The binder, an antibody Fv, covered a patch of strands and neighbouring loops, edged by a helix, on a sulfurtransferase TusA family protein from Candidatus Acidulodesulfobacterales. All structures and binding outcomes described here came from computation, and none was measured.

Target sequence: MAEEKDLENEKPDEILDVVGEVCPNTELMAEKKLSKMKVGQVLEVYTDHEAAIENSFPSMLNKLKYPYYVIKTGPRKYTLKIRKTS

Starting design: VH: EVQLVESGGGLVKPGGSLRLSCAASGFTFSSSEINWVRQAPGKGLEWVGRIRSKSSGSPTDYAAPVKGRFTISRDDSKNTLYLQMNSLKSEDTAVYYCTTLLYDTDELRPVEYWGQGTLVTVSS VL: QSVLTQPPSVSGAPGQRVTISCTGSSSNIEAYDVVYWYQQLPGTAPKLIIYGDNKRLSGVPDRFSASKSGPSASLAITGLQAEDEADYYCQSWDESLDDEMVFGTGTKVTVL

Modelled complex:
Amino acid sequence: MAEEKDLENEKPDEILDVVGEVCPNTELMAEKKLSKMKVGQVLEVYTDHEAAIENSFPSMLNKLKYPYYVIKTGPRKYTLKIRKTS
Amino acid sequence: EVQLVESGGGLVKPGGSLRLSCAASGFTFSSSEINWVRQAPGKGLEWVGRIRSKSSGSPTDYAAPVKGRFTISRDDSKNTLYLQMNSLKSEDTAVYYCTTLLYDTDELRPVEYWGQGTLVTVSS
Amino acid sequence: QSVLTQPPSVSGAPGQRVTISCTGSSSNIEAYDVVYWYQQLPGTAPKLIIYGDNKRLSGVPDRFSASKSGPSASLAITGLQAEDEADYYCQSWDESLDDEMVFGTGTKVTVL
Repeated sequence: MAEEKDLENEKPDEILDVVGEVCPNTELMAEKKLSKMKVGQVLEVYTDHEAAIENSFPSMLNKLKYPYYVIKTGPRKYTLKIRKTS
Repeated sequence: EVQLVESGGGLVKPGGSLRLSCAASGFTFSSSEINWVRQAPGKGLEWVGRIRSKSSGSPTDYAAPVKGRFTISRDDSKNTLYLQMNSLKSEDTAVYYCTTLLYDTDELRPVEYWGQGTLVTVSS
Repeated sequence: QSVLTQPPSVSGAPGQRVTISCTGSSSNIEAYDVVYWYQQLPGTAPKLIIYGDNKRLSGVPDRFSASKSGPSASLAITGLQAEDEADYYCQSWDESLDDEMVFGTGTKVTVL
């Protein structure tokens, strides 16, 4: 799925701090959070795990067909914005 | 409520040593990256060093002018960060701040906190 | 030591727009997606006011905005008011220095 630039500046409805977690917990915790959210809502995820950003999150979100956008906010600091579309 | 309080500043002669403390409250100390930043009188901000989260192994990094002379450590039982300063020089004279960025679930955004600073004066 | 270059001062009358440039390089500003901006009022600790383009912290009015292009960033203040008189610093990291945190040289904003 293509990244959605509108997500970059959109205020999130929920946040998830998974700094310090590693795969598969990073994406599993996000998937669980998303399952409880309403369609159209935005989840903002904070992680320091590069493998999750490069592989695990894209894999999960592409299967769900949820648009997302990644922001590198500093060294080993990533913000992932996800829109729940279904 | 989040607070950072520096202490331990004072007057010291060149070549001397001093230990600064940064007492943290209102957040999970071990989960945060904490930076030391200094500001010489009338000058700009200068990064001194940092300690990363406990889950990352608490690695430390230092700016070149202080590497080998300054050591950052932490005491999780007291939620306190330390800056051990050895072989002090006149150019180390500054207000020293500790600072951290936290993710505030109530505001749904990161919030950065700074202490009030503690003055270190290195003078012969 | 790595440093980001800012003009030493800028000034404007109340209601005017001022901009503060922050010039870095491919190893710092360009290597990351956001630049951080701090306001320091006289006699106080610095305070983060905005990061990225429109990520203003609580209590920061929308007349503050920021942008980033390649190795450079800019902070804009529209509708300049007396309380905006302060020192402003940009901040990034430098990949060539093992992700050392780096600050701009600082800009004094004066309201005429």

Residues are numbered sequentially along each chain. Binder residues are marked heavy or light, and all others belong to the target. At the start, light-chain loops surrounded the stretch from Lys72 to Arg76, where a strand turns back on itself. Heavy CDR-H3 lay against Ile15 and Tyr46, and heavy Glu33 formed a salt bridge with Lys77.

In trial 1, light Trp93Tyr, in CDR-L3, was predicted to make the binder more potent than the starting design. The tryptophan had rested against Thr73, Gly74 and Pro75. The tyrosine kept Gly74 and Pro75, gave up Thr73 and reached Lys77. A narrower ring with a polar tip may suit a site where a compact turn meets a charged side chain. The edit was carried forward.

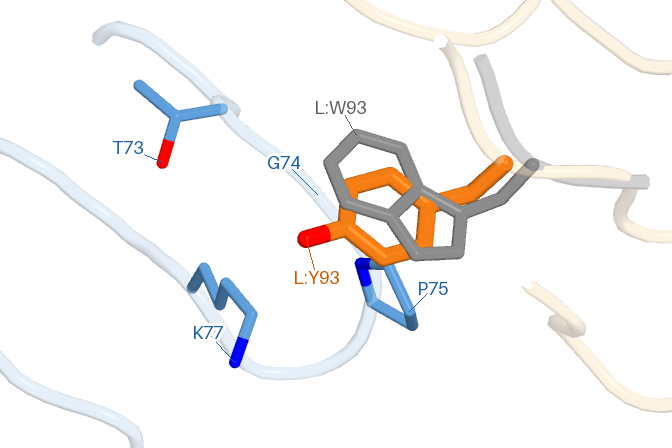
Light Trp93Tyr, with the old side chain in gray, the new one in orange and the target's Thr73, Gly74, Pro75 and Lys77 in blue. In every panel, a dashed line is a polar contact in that particular model; the text counts only contacts that most of the models share.

Trial 2, light Tyr32Glu in CDR-L1, came out as a predicted regression from the best design so far. The tyrosine had covered Lys72, Gly74 and Pro75, whereas the glutamate made no lasting contact. The binder shifted: heavy Ser31 met Val19, but heavy Tyr103 left Asp17 and Val19, and heavy Thr105 left Ile15. An acid might seem a natural partner for Lys72, yet the ring's broad surface was apparently worth more. The edit was dropped.

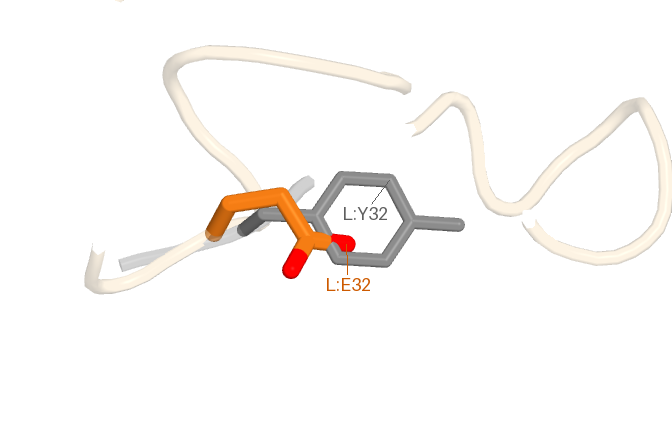
Light Tyr32Glu, with the old binder laid onto the new pose and no target residue near enough to draw.

In trial 3, predicted binding by the variant with heavy Arg52Leu, heavy Pro110Gly and light Tyr36Phe fell far behind that of the best design so far. Heavy Arg52 had leaned on Arg76 despite their shared charge, heavy Pro110 had rested on Tyr46, and light Tyr36 had hydrogen-bonded to the Thr73 backbone. The variant could not be placed reliably on the target. Phenylalanine lacks the hydroxyl for that bond and glycine loosens a loop, but no single edit could be blamed. None was kept.

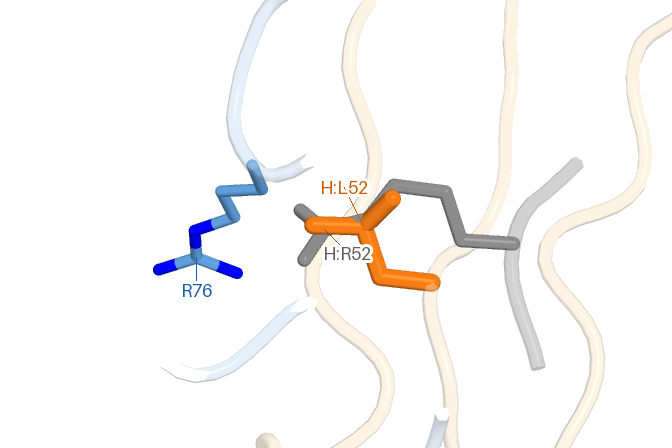
Heavy Arg52Leu beside the target's Arg76.

In trial 4, light Asp53Tyr, in CDR-L2, was predicted to leave the binder far less potent than the best design so far. The aspartate had nestled against Asn9 and hydrogen-bonded to it. With tyrosine, no trustworthy binding arrangement emerged. A bulky ring may not fit where a short polar group had served, and the aspartate stayed.

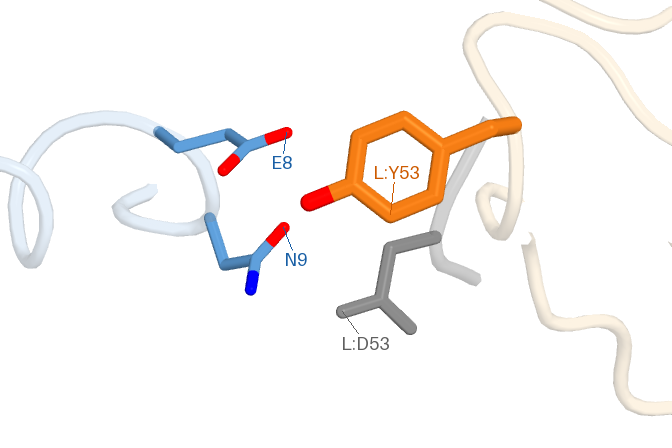
Light Asp53Tyr near Glu8 and Asn9, with the variant laid onto the earlier design's pose.

Trial 5, light Lys55Arg in the same loop, was a predicted improvement on the best design so far. The lysine had hydrogen-bonded to Asn9 and the Glu8 backbone. Arginine kept the backbone bond, let go of Asn9 and formed a salt bridge with Glu44. Its longer reach and broad charged tip probably let it serve both partners, outweighing the nearby positive charge of Lys81. It joined light Tyr93 in the design.

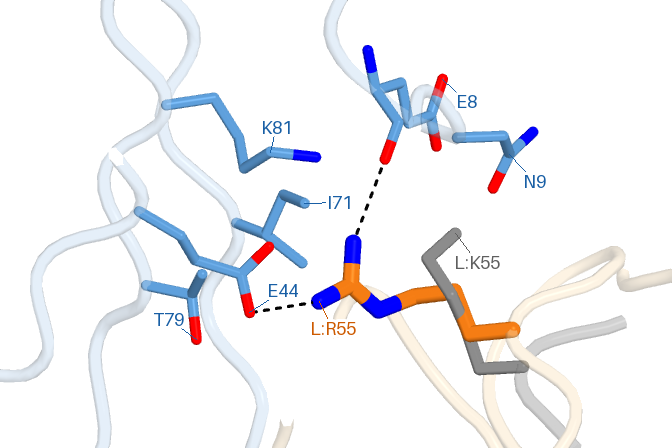
Light Lys55Arg among target residues including Glu8, Asn9, Glu44 and Lys81.

In trial 6, modelled binding with heavy Pro110Tyr, light Asp33Tyr and light Asp53Tyr trailed the best design so far by a wide margin. Heavy Pro110 had touched Tyr46, and light Asp53 had by then sat close to the similarly charged Glu8. Light Asp33 had lain against Ile71 and Lys72, hydrogen-bonding to the Lys72 backbone through both its own backbone and its side chain. The variant's position was too uncertain to read. Light Asp53Tyr had already fared badly alone, so little could be learned about the other edits, and all were discarded.

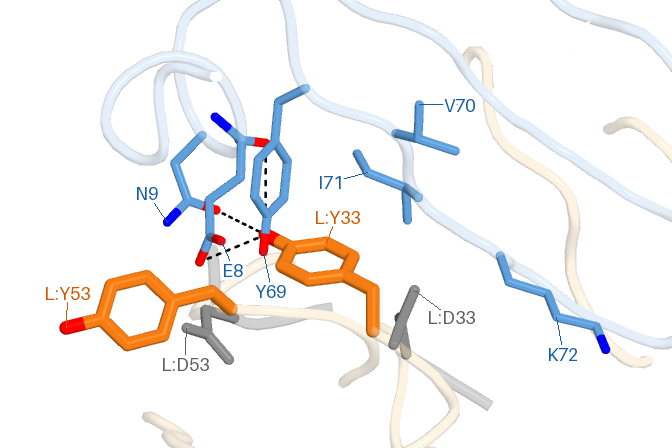
Light Asp33Tyr and light Asp53Tyr near Glu8, Asn9, Ile71 and Lys72.

In trial 7, heavy Thr105Val, heavy Leu108His and light Tyr32Thr together made the binder much less potent, in the prediction, than the best design so far. Both heavy residues had touched Ile15, with the leucine also spanning Pro12, Asp13 and Glu14. No dependable complex was obtained. Removing the light Tyr32 ring from the turn was a plausible cause, though a more polar residue at heavy 108 could also have contributed. The set was dropped.

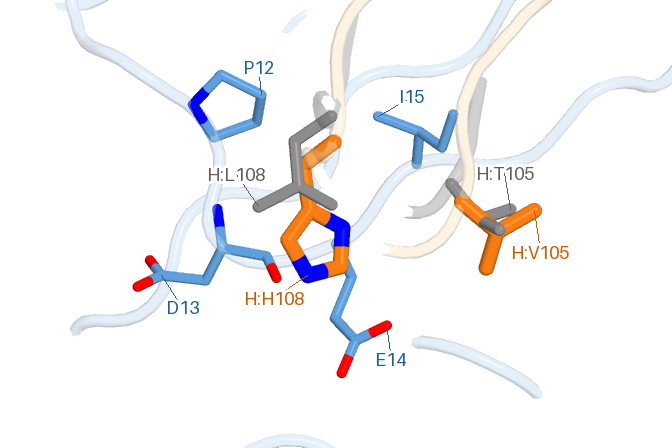
Heavy Leu108His and heavy Thr105Val beside Pro12 through Ile15, with the variant laid onto the earlier design's pose.

Trial 8, heavy Val111Lys in CDR-H3, brought essentially no predicted change from the best design so far. Neither side chain held a contact with the target, which probably explains why a new charge mattered so little. Heavy Leu108 slipped off Pro12 without evident cost. The valine was retained.

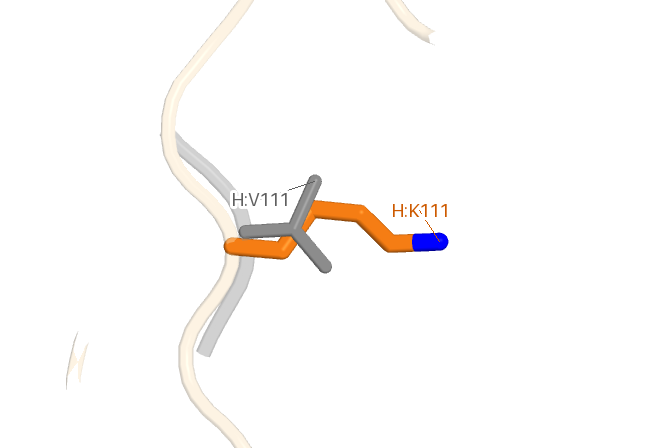
Heavy Val111Lys, with no target residue close enough to be shown.

In trial 9, computed binding by the light Asp33Pro variant was far below that of the best design so far. The aspartate's hydrogen bonds to Lys72 and its contact with Ile71 gave way to a faint brush with Lys72, and light Tyr93 lost Lys77. Proline has neither a backbone NH nor a polar side chain, and it restricts the shape of a loop, so it was probably ill suited to pairing with this strand. It was not kept.

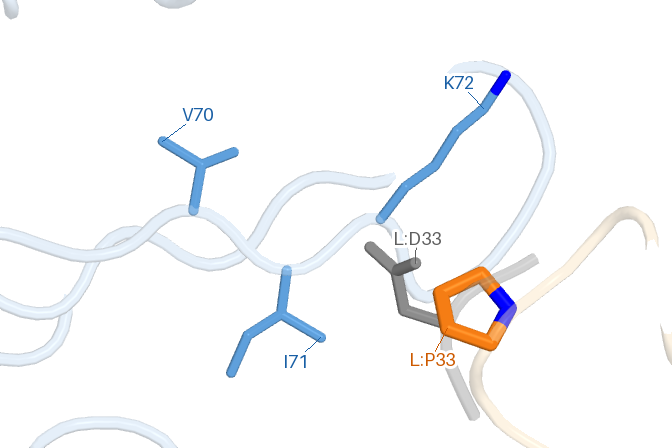
Light Asp33Pro beside Val70, Ile71 and Lys72.

In trial 10, heavy Leu108Val, light Tyr32Gln and light Asp33Glu were predicted to cut potency sharply relative to the best design so far. The valine retained Pro12 and Ile15 but lost Asp13 and Glu14, and the glutamine only grazed Gly74 and Pro75. The glutamate still bonded to the Lys72 backbone, but the main-chain pairing and close fit were gone. Heavy Leu101 met Lys77 while light Tyr93 left it. Even chemically similar replacements thus came with thinner contacts, although their separate costs were unknown. None was adopted.

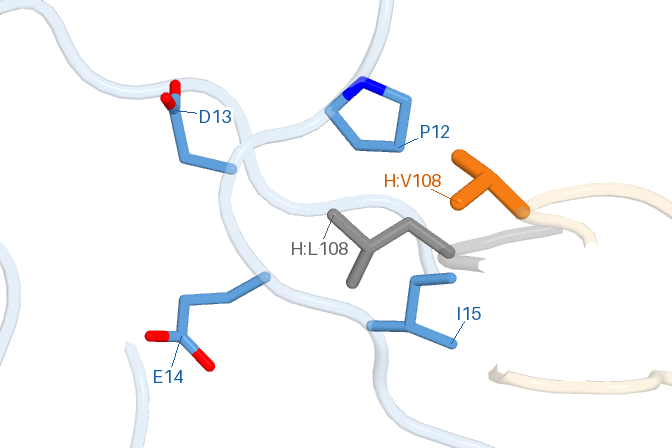
Heavy Leu108Val beside Pro12, Asp13, Glu14 and Ile15.

Trial 11, light Tyr32Asn, was a large predicted step back from the best design so far. With the ring gone from Lys72, Gly74 and Pro75, the binder found no convincing position. Glutamate, threonine, glutamine and asparagine had now all appeared here in poorer designs, and the two single edits suggested that the turn needed a broad, flat cover. The tyrosine stayed.

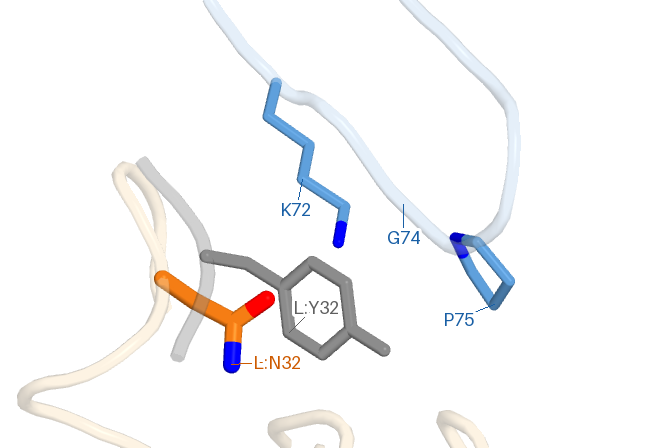
Light Tyr32Asn near Lys72, Gly74 and Pro75.

In trial 12, expected binding with heavy Tyr103Arg, heavy Arg109Glu and light Asp33Pro lagged far behind the best design so far. Heavy Tyr103 had lain across Asp17, Val19 and Tyr46, while heavy Arg109 had only skimmed Lys11, Ile15, Glu44 and Tyr46. The new contacts could not be modelled reliably. The proline, already costly alone, could have accounted for the result, leaving the charge changes unjudged. All were set aside.

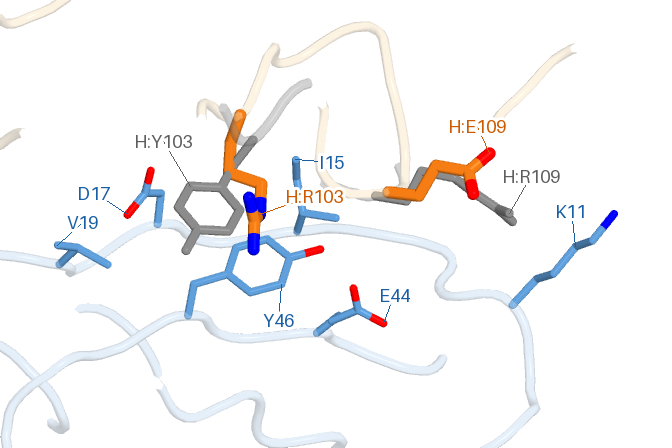
Heavy Tyr103Arg and heavy Arg109Glu near Lys11, Ile15, Asp17, Val19, Glu44 and Tyr46.

In trial 13, heavy Arg52Tyr, light Asp33Ile and light Tyr36Trp rendered the modelled binder far less potent than the best design so far. The original residues had engaged Arg76 and the backbones of Lys72 and Thr73, respectively, and the variant had no well-defined placement. Isoleucine offers no side-chain hydrogen bond, and tryptophan holds its donor differently from tyrosine, so the grip on the strand may have suffered. The effects could not be separated, and the edits were dropped.

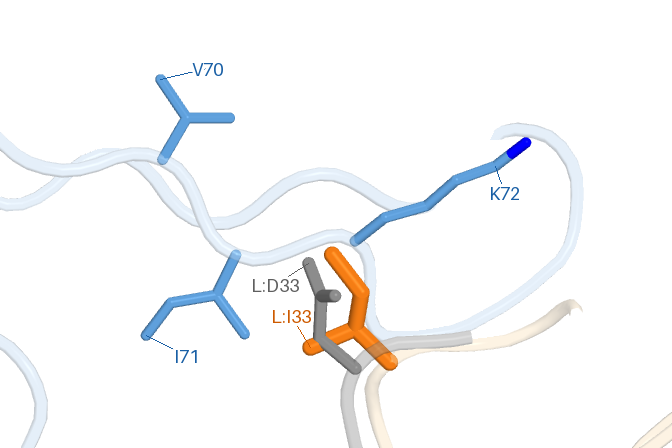
Light Asp33Ile beside Val70, Ile71 and Lys72, with the variant laid onto the earlier design's pose.

Trial 14, light Tyr93Phe, was a steep predicted regression from the best design so far. Phenylalanine still rested on Gly74 and Pro75 but no longer reached Lys77. Only the hydroxyl had been removed, and tryptophan had also missed Lys77, so tyrosine's polar tip seemed to matter. No hydrogen bond from it was identified, however, and the contacts did not fully explain so large a drop. Tyrosine was retained.

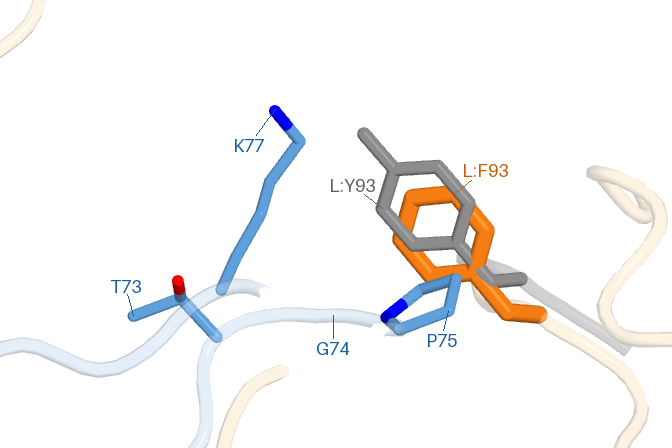
Light Tyr93Phe beside Thr73, Gly74, Pro75 and Lys77.

In trial 15, predicted binding with heavy Arg52Ile, heavy Tyr103Phe and heavy Thr105Val fell far short of the best design so far. The isoleucine still touched Arg76 and the valine still touched Ile15. The phenylalanine kept Tyr46 but traded Asp17 and Val19 for Ile15. Heavy Glu33 gained a salt bridge with Arg76 as light Asp99 lost its own, while light Tyr93 left Lys77 and heavy Leu108 left Pro12. Removing a like-charge pairing was therefore not enough, perhaps because these greasier side chains disturbed the polar contacts around them. None was carried forward.

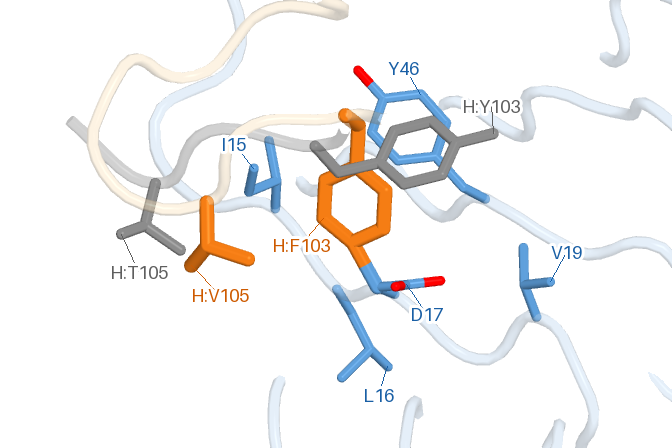
Heavy Tyr103Phe and heavy Thr105Val near Ile15, Asp17, Val19 and Tyr46.

In trial 16, heavy Glu107Gly, heavy Arg109Gly and light Glu100Ala were predicted to make the binder more potent than the best design so far. Heavy Glu107 gave up a marginal contact with Lys11. Heavy position 109 lost its faint touches on Lys11 and Glu44 but still brushed Ile15 and Tyr46, and light position 100 had no stable contact before or after. Elsewhere, light Asp53 regained its close, hydrogen-bonded fit with Asn9, and heavy Leu108 left Pro12. Trimming long, charged, little-used side chains may have let the loops settle, but the contacts offered no clear explanation and no edit could be credited alone. All were kept.

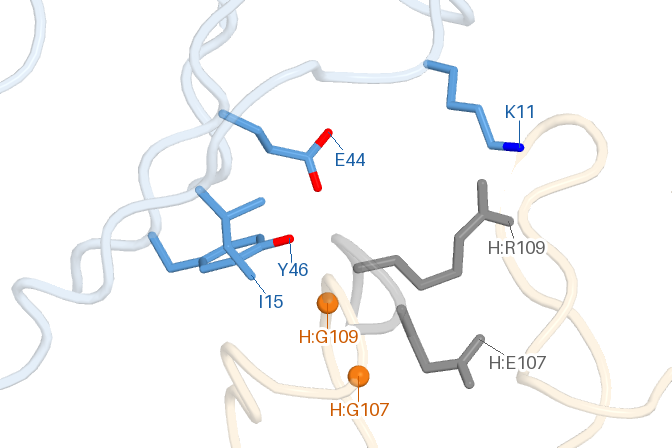
Heavy Arg109Gly and heavy Glu107Gly near Lys11, Ile15, Glu44 and Tyr46.

That variant was the best overall, combining light Trp93Tyr, Lys55Arg and Glu100Ala with heavy Glu107Gly and Arg109Gly. Its interface was modelled with confidence, and its predicted binding was far better than that of the starting design.

Final design: VH: EVQLVESGGGLVKPGGSLRLSCAASGFTFSSSEINWVRQAPGKGLEWVGRIRSKSSGSPTDYAAPVKGRFTISRDDSKNTLYLQMNSLKSEDTAVYYCTTLLYDTDGLGPVEYWGQGTLVTVSS VL: QSVLTQPPSVSGAPGQRVTISCTGSSSNIEAYDVVYWYQQLPGTAPKLIIYGDNRRLSGVPDRFSASKSGPSASLAITGLQAEDEADYYCQSYDESLDDAMVFGTGTKVTVL

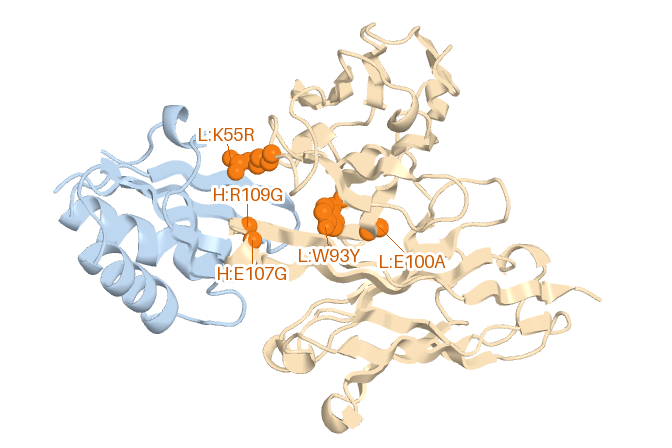
The whole final complex, with the target in pale blue, the binder in pale orange and the side chains that differ from the start as orange spheres.

Against this target, the predictions favored a close light-chain grip on the stretch from Ile71 to Lys77. Tyrosine at light 32 covered the turn, tyrosine at light 93 extended to Lys77, and aspartate at light 33 paired with the Lys72 backbone. Toward the helix, they favored a short polar aspartate at light 53 for Asn9 and an arginine at light 55 for Glu8 and Glu44. The best design also kept light Tyr36 bonded to Thr73, heavy Tyr103 and Pro110 against Tyr46, and the acids heavy Glu33 and light Asp99 opposite Lys77 and Arg76, though none of these was tested alone. The changes to avoid were smaller polar residues at light 32, proline at light 33, a bulky ring at light 53 and loss of the hydroxyl at light 93. The predicted gains came from modest swaps that reached a new partner and from trimming, as a group, charged side chains that had little contact with the target.